# Mutating a minibinder against PhnG

The target is the phosphonate C-P lyase system protein PhnG from Paenibacillus.

Target sequence: MSEKMSSRMQEYTVVLSELKMEDLMPWGNHIVQLGRVEEVNEPALGLVMMRAQESVQRHVFNVGELLISESTLAVDGVVGFGMVMGNALDKARIIAMIDAVHHNVELKWNDFREQFRIWMVQKEKELQERRQAEFEWIARTKVGVATIPVQ

Starting binder: RLIYSFEYRRARGGRTVIVVAYPYDDDDDDDDDDDARLRLFLVYTDPDGDFIARFAAAVTVRLPR

Structure prediction before any mutation:
Amino acid sequence: MSEKMSSRMQEYTVVLSELKMEDLMPWGNHIVQLGRVEEVNEPALGLVMMRAQESVQRHVFNVGELLISESTLAVDGVVGFGMVMGNALDKARIIAMIDAVHHNVELKWNDFREQFRIWMVQKEKELQERRQAEFEWIARTKVGVATIPVQ
Amino acid sequence: RLIYSFEYRRARGGRTVIVVAYPYDDDDDDDDDDDARLRLFLVYTDPDGDFIARFAAAVTVRLPR
């Protein structure tokens, strides 16, 4: 079901955001060789604006901004999305390709998805072993990110 | 004392992005806890504000004091 595949990308997102371009580039190249990649929108930069409000006097002020690179593309007609912190448009594109492939149910991509899953398991272990990692496994669903209630 | 809010701004159209922020569970070995950490989840929505069950990004940020 697409929900299970979408949930798997949810698990991957934290690890992918911490991987370097040199780790991701071979996977992006593999997708370009096997499939047809089409841009839906040109890759773009966005900002997460951070504001604070002092609770007593209710003054609002800007705290800062986070630069986000984002990409929306399709692989074999299936749309994928990628976002990553920083000025890293190429990384966002590769993440979007990986996302698209993981939302494509065609058997053509089964070997890719299985190889990627195995590789991600190893990357996750490496990050956890080096540090009590910044990985908050999103197995907790208090926010309902996979099935999002209105809150 | 401070209430933080987050808004995503994109230069061009496309799907709307909601920023959801949660406290980061830090078992850091640093005894200096002046910085609060939040994990931001950026989630695509459709034009009607309904969530697309799709996770787009996760970012951890430190908040200034």
């Amino acid at each position: 079901m697409s929900e299970k595949m979408s949930s798997r990308m949810q698990e991957y997102t934290v690890v992918l955001s911490e991987l370097k371009m040199e780790d991701l580039m071979p996977w992006g190249n593999h997708i370009v060789q096997l499939g047809r990649v089409e841009e839906v929108n040109e890759p773009a930069l966005g900002l997460v604006m951070m504001r604070a409000q002092e609770s007593v006097q209710r003054h609002v002020f800007n705290v800062g901004e986070l630069l986000i690179s984002e990409s929306t593309l399709a692989v074999d007609g299936v749309v994928g999305f990628g976002m990553v912190m920083g000025n890293a448009l190429d990384k966002a594109r590769i993440i979007a390709m990986i996302d698209a492939v993981h939302h494509n149910v065609e058997l053509k991509w089964n070997d890719f998805r299985e190889q990627f899953r195995i590789w991600m398991v190893q990357k996750e272990k490496e990050l956890q072993e080096r540090r009590q990692a910044e990985f908050e496994w999103i197995a907790r669903t208090k926010v309902g990110v996979a099935t999002i209630p209105v809150q | 004392r401070l209430i933080y809010s987050f808004e995503y701004r994109r230069a061009r159209g496309g799907r709307t992005v909601i920023v959801v922020a949660y406290p980061y569970d830090d078992d850091d070995d640093d005894d200096d806890d002046d910085d609060a950490r939040l994990r931001l989840f950026l989630v695509y929505t459709d034009p009607d504000g309904d969530f697309i069950a799709r996770f787009a990004a996760a970012v951890t940020v430190r908040l200034p004091r």

All structures and binding outcomes here are computed predictions, not experimental measurements.

## Round 1

The first mutation was Pro23 to Leu, at a site in the binder's second strand with no persistent target contact. It was expected to reduce affinity, and the starting design remained the parent. The variant could not be placed reliably on PhnG. Contacts do not explain this, though proline may help shape the binder's backbone.

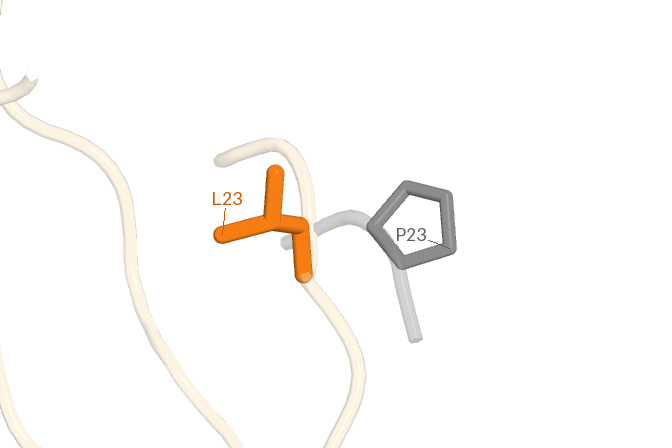
Pro23 to Leu overlaid on the parent's pose, with no target residue near enough to draw; close-ups show old side chains gray, new ones orange and target residues blue. These views use one predicted model apiece and draw its polar contacts as dashes; the text counts only contacts that most of the models share.

## Round 2

The binder took Leu2 to Trp and Val17 to Phe together. Leu2 had rested against the target's Glu54 and Phe61, and Val17 against its Met83. The pair came out behind in the prediction and was dropped. Its binding mode was uncertain, and neither larger side chain could be blamed individually.

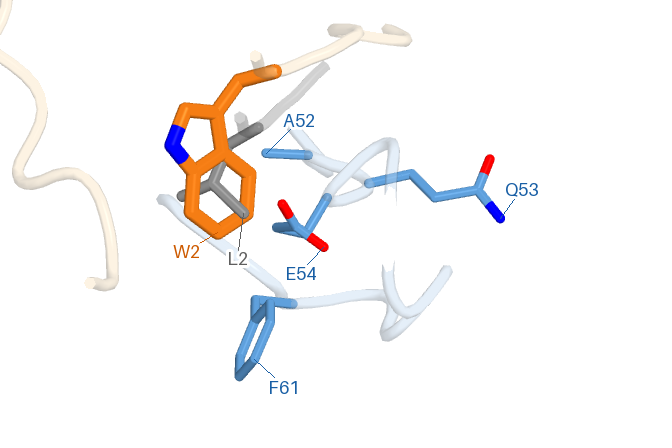
Leu2 to Trp beside target Ala52, Gln53, Glu54 and Phe61.

## Round 3

Next came Val19 to Thr, where the binder's second strand touched target Val48. This was predicted to destabilize the complex severely, so the parent stood. No dependable pose emerged. Threonine has nearly valine's shape, which suggests that its hydroxyl was unwelcome in a hydrophobic spot.

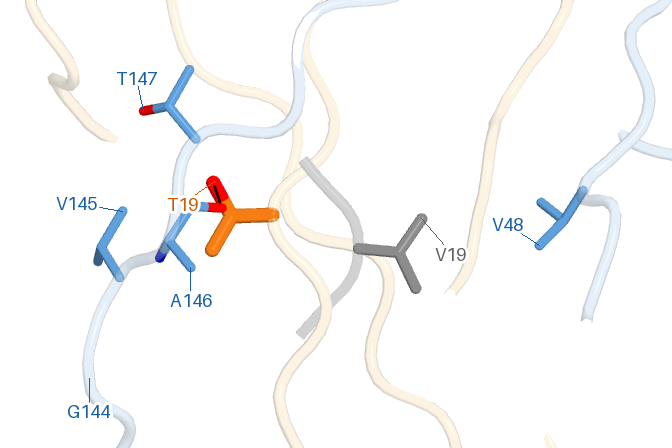
Val19 to Thr near target Val48 and the stretch from Gly144 to Thr147.

## Round 4

The mutation Arg54 to His replaced a binder side chain that formed a salt bridge with target Asp99, hydrogen-bonded to His103 and the Val79 backbone, and lay against Phe81 and His103. A large drop in affinity was expected, and it was rejected. The binder's placement became uncertain, probably because histidine, shorter and mostly uncharged, could not sustain that network.

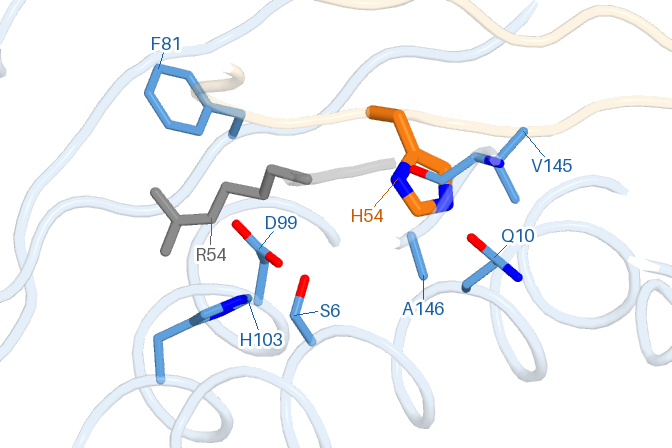
Arg54 to His overlaid on the parent's pose, near target Phe81, Asp99 and His103.

## Round 5

This round combined Arg15 to Ser, Ala53 to Arg and Ala57 to Phe. These binder residues had, respectively, touched target Phe81, grazed Ser6 and contacted Met83. Predicted affinity was essentially unchanged, and the parent was retained.

In a shifted pose, Arg53 engaged the target's Val79 backbone, Phe81, Asp99 and His103, displacing the binder's Arg54 from Val79 and Phe81. Phe57 spread across target Ser17, Met83, Val84 and Met85, while Ser15 made no lasting contact. Gains and losses may have cancelled.

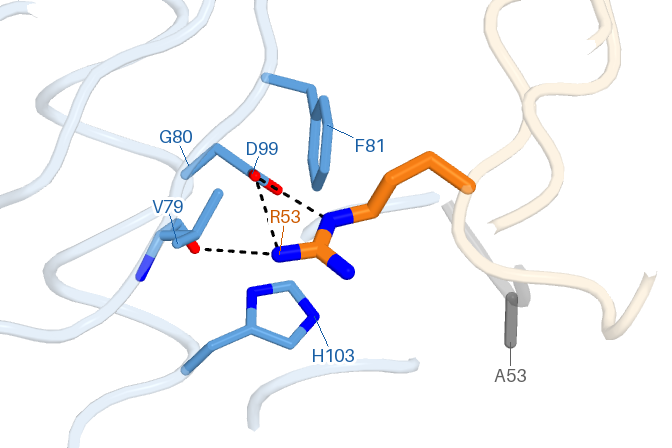
Ala53 to Arg, with the parent overlaid on the new pose, near target Val79, Phe81, Asp99 and His103.

## Round 6

Leu2 to Trp and Ala53 to Arg returned, now with Val20 to Glu. The binder's Leu2 had contacted target Glu54 and Phe61, Ala53 had only brushed Ser6, and Val20 had no regular partner. The combination was expected to enhance affinity and became the parent.

Trp2 covered target Ala52 and Gln53 as well as Glu54 and Phe61. Arg53 lay against Phe81, formed a salt bridge with Asp99 and hydrogen-bonded to His103, while Glu20 stayed out of the interface. As the pose shifted, the binder's Phe55 settled onto target Gly82, Met83 and Ile95, and its Arg54 let go of Val79 and Phe81. Broader aromatic packing and a well-placed charge are plausible contributors, but no mutation was tested alone.

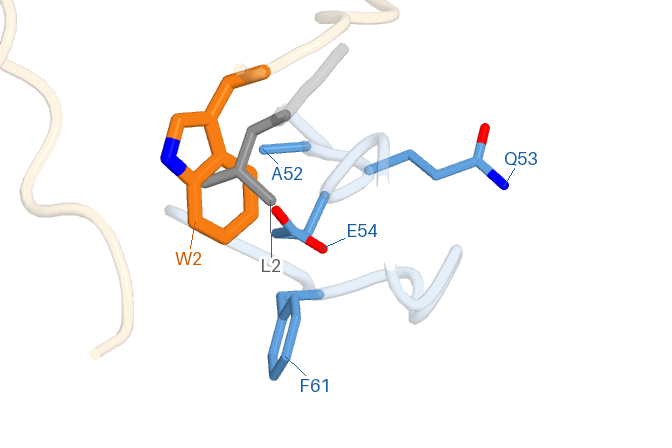
Leu2 to Trp with target Ala52, Gln53, Glu54 and Phe61.

## Round 7

Pro23 to Leu was tried on the new parent, where this binder proline still had no consistent target contact. The variant came out far behind in the prediction and was discarded. Again it lacked a reliable pose, consistent with a structural role for the proline.

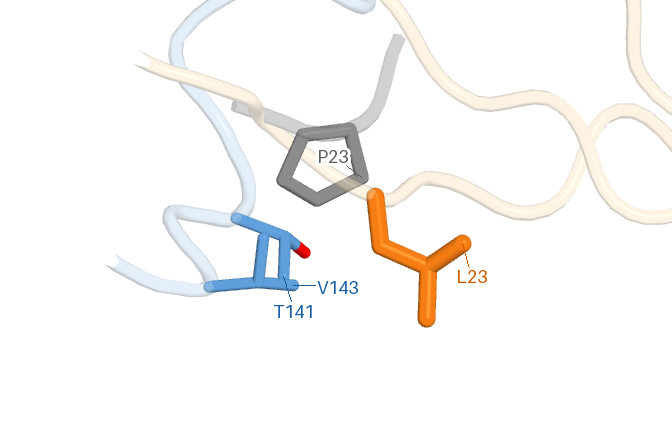
Pro23 to Leu near target Thr141 and Val143.

## Round 8

Ala56 to Ile enlarged a residue in the binder's fourth strand that touched target Val14. It was predicted to destabilize the complex and was not kept. Ile56 found no steady partner, and the binder moved, separating its Arg15 from target Phe81, its Phe41 from Val14 and its Phe55 from Ile95. Branching so close to the backbone may have fitted poorly against the target helix.

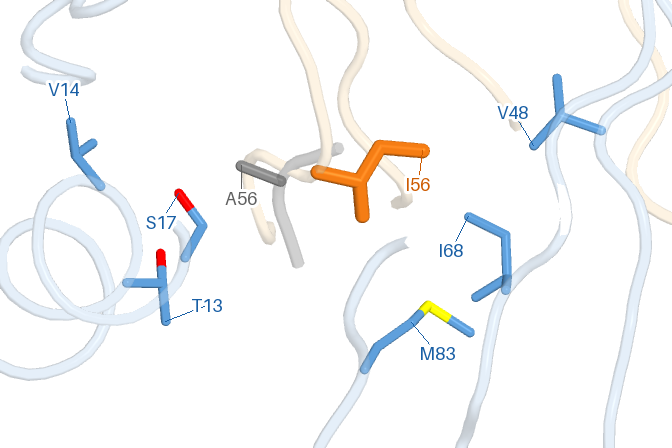
Ala56 to Ile near target Thr13, Val14, Ser17 and Met83.

## Round 9

The binder received Arg1 to Gly, Arg10 to Ser and Val17 to Phe. Arg1 had touched target Ser55 and hydrogen-bonded to it through the backbone, Arg10 had formed a salt bridge with Glu70, and Val17 had contacted Met83. Affinity was expected to fall, leaving the parent in place.

Gly1 preserved the backbone bonds, Ser10 hydrogen-bonded to target Glu70, and Phe17 reached both Phe81 and Met83. The pose shifted, with the binder's Arg15 now pairing with Glu70 and its Tyr8 no longer packing there. Disturbance around that glutamate may have been costly, though the individual effects could not be separated.

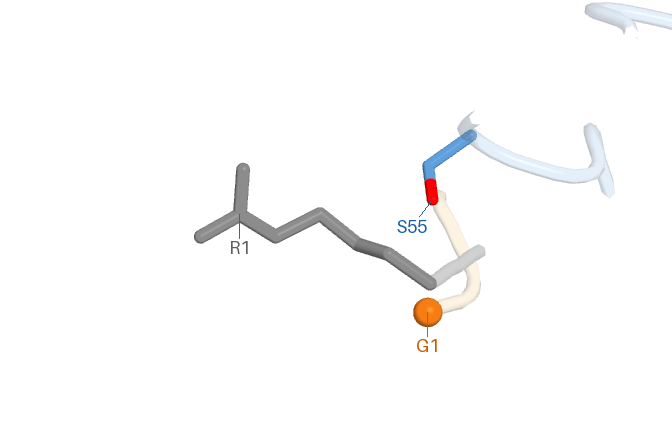
Arg1 to Gly beside target Ser55.

## Round 10

Arg10 to Trp altered the binder loop residue that lay against target Glu70 and formed a salt bridge with it. The prediction put this variant far behind, and it was set aside. No convincing pose was found. A bulky, neutral indole was presumably a poor substitute for a flexible cation beside a carboxylate.

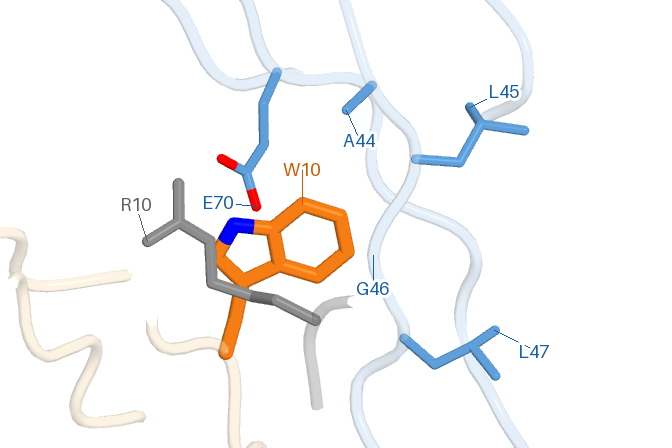
Arg10 to Trp overlaid on the parent's pose, near target Ala44 to Leu47 and Glu70.

## Round 11

Here the mutations were Arg9 to Lys, Arg39 to Gln and Leu42 to His. The binder's Arg9 had paired with the backbone of target Leu47 and touched Met49, Arg39 had no stable contact, and Leu42 had nestled against Ile68 and Met83. The set was predicted to destabilize the complex greatly and was rejected. The pose was unresolved. A polar histidine on that hydrophobic patch is a reasonable suspect, but was never tested alone.

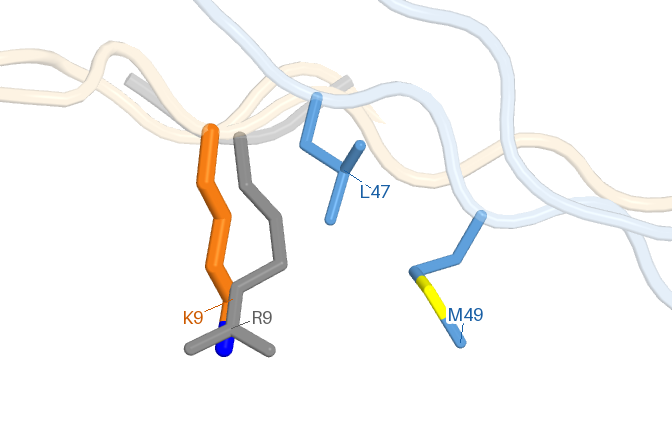
Arg9 to Lys beside target Leu47 and Met49.

## Round 12

Arg39 to Tyr was paired with Arg53 to Lys. The binder's Arg39 had no steady partner, whereas Arg53 engaged target Phe81, Asp99 and His103. The pair was expected to reduce affinity sharply, so the parent stayed.

Neither new side chain held a target contact. The binder shifted, its Arg54 picking up Asp99 while its Val17 left Met83 and its Leu42 left Ile68. Lysine keeps the charge but lacks arginine's flat, hydrogen-bonding guanidinium, which may matter here, although Tyr39 could also have contributed.

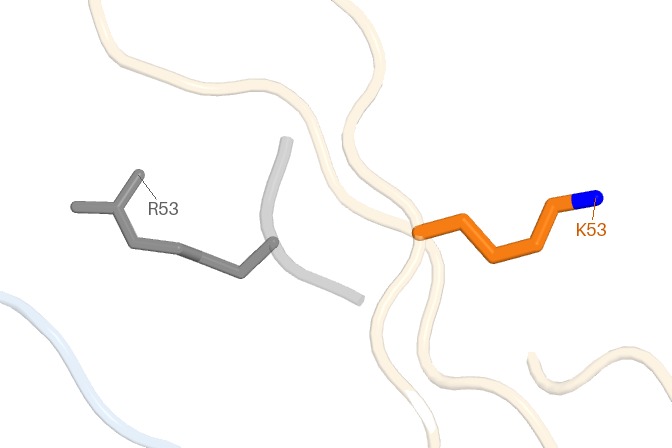
Arg53 to Lys, with the parent overlaid on the new pose and no target residue near enough to draw.

## Round 13

Ala56 to Tyr revisited the binder position touching target Val14. The prediction came out about level, and the parent was retained. Tyr56 kept that contact. The binder's Ala11 gained a backbone hydrogen bond with target Leu45, while its Phe41 lost Val14 and its Phe55 lost Ile95. Since tyrosine was tolerated, isoleucine's difficulty was probably shape more than size.

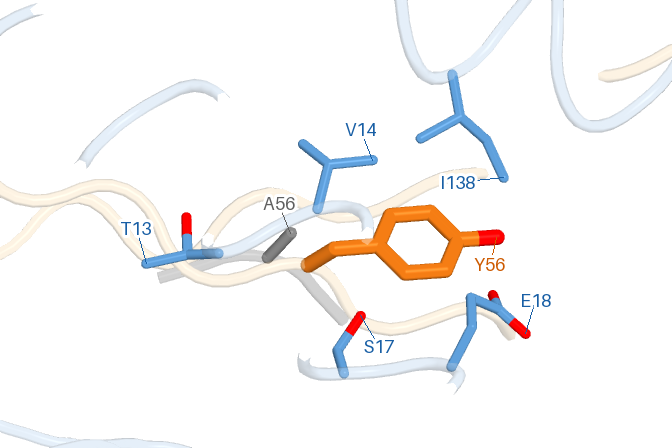
Ala56 to Tyr near target Thr13, Val14, Ser17 and Glu18.

## Round 14

Tyr8 to His was made alongside Phe41 to Tyr. The binder's Tyr8 had lain across target Gly46, Leu47, Val48, Ile68 and Met83 and hydrogen-bonded to Glu70, while Phe41 had touched Val14. A steep loss of affinity was predicted, and both were dropped. The variant had no trustworthy pose. Histidine may be too short and polar to serve both the hydrophobic patch and the glutamate, though Tyr41 may share responsibility.

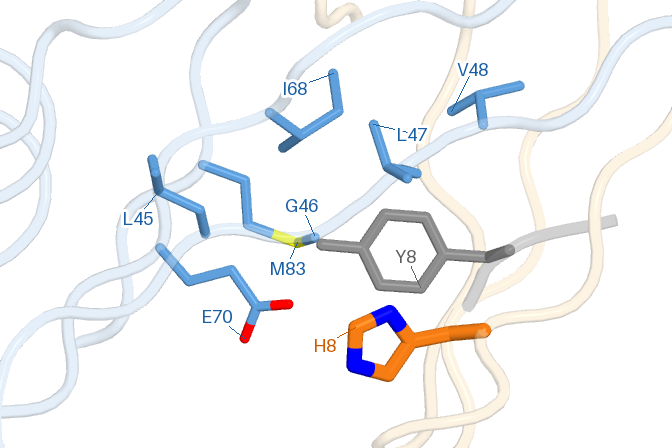
Tyr8 to His overlaid on the parent's pose, near target Val48, Ile68, Glu70 and Met83.

## Round 15

Arg1 to Gly and Ala57 to Phe were now combined. The binder's Arg1 had touched and hydrogen-bonded to target Ser55, and Ala57 had only skimmed Met85. Together they were predicted to stabilize the complex, giving a new parent.

Gly1 kept the backbone bonds to Ser55, and Phe57 covered target Met83, Val84 and Met85. The binder's Leu42 reached Val48 and its Tyr44 hydrogen-bonded to Glu70, although some packing by its Tyr8, Phe41 and Phe55 was lost. Filling out the hydrophobic surface is a plausible explanation, but the gain belongs to the pair.

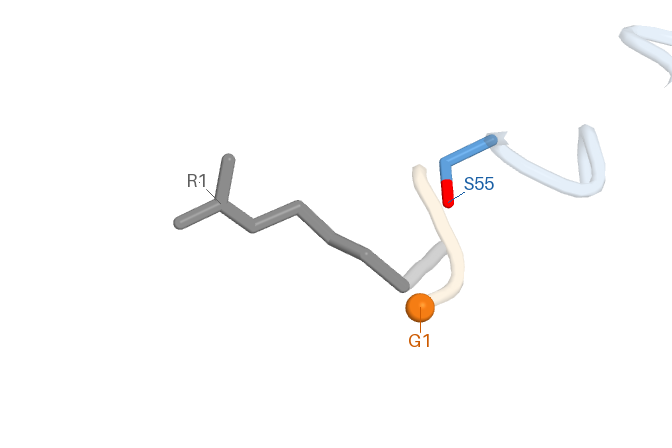
Arg1 to Gly next to target Ser55.

## Round 16

Phe6 to Ala removed a ring in the binder's first strand that had pressed against target Val48 and Met50. The variant came out ahead in the prediction and was adopted. Ala6 still touched Met50, while the binder's Leu40 now reached Met50 and its Phe57 reached Ile68. Removing the ring probably relieved crowding and let those residues settle closer.

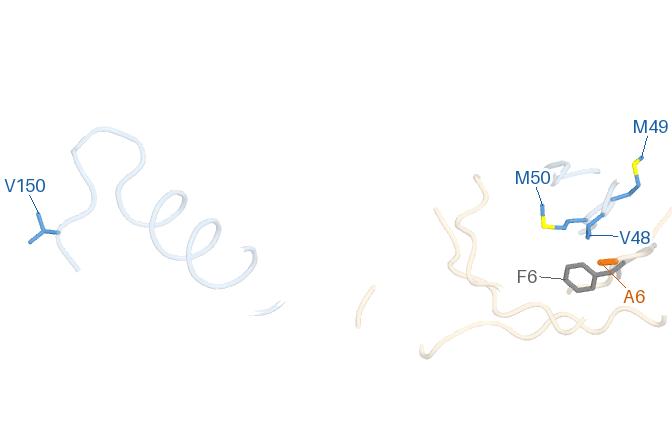
Phe6 to Ala near target Val48, Met49 and Met50.

## The final design

The best design carried Arg1 to Gly, Leu2 to Trp, Phe6 to Ala, Val20 to Glu, Ala53 to Arg and Ala57 to Phe. It came out far ahead of the start in the prediction, with a confidently modelled interface.

Final binder: GWIYSAEYRRARGGRTVIVEAYPYDDDDDDDDDDDARLRLFLVYTDPDGDFIRRFAFAVTVRLPR

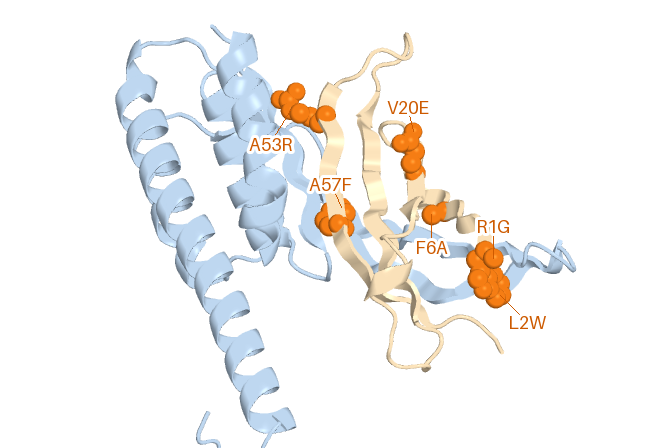
The final complex, with the target pale blue, the binder pale orange and the mutated side chains as orange spheres.

## What PhnG wants from a binder

The predictions favor extending the target's sheet, with binder residues 1, 3, 5, 7 and 9 pairing through the backbone with target Ser55, Gln53, Arg51, Met49 and Leu47. Along that strand, they favor a small residue at 6 against target Met50. The best design also placed tryptophan at 2 against Phe61 and tyrosine at 8 between Val48, Ile68 and Glu70.

The target's hydrophobic face, around Val48, Met50, Ile68, Phe81, Met83 and Met85, was best served in the models by the binder's Val17, Leu40, Leu42, Tyr44, Phe55 and Phe57. At its edges, the predictions favor binder arginines at 10, for target Glu70, and at 53, for Asp99 and His103.

They argue against Leu23, Thr19, Trp10 and Ile56 in the binder, and against His54 while that position serves Asp99. Its His8, His42, Phe17 and Lys53 also warrant caution, though each appeared only in combination with other mutations.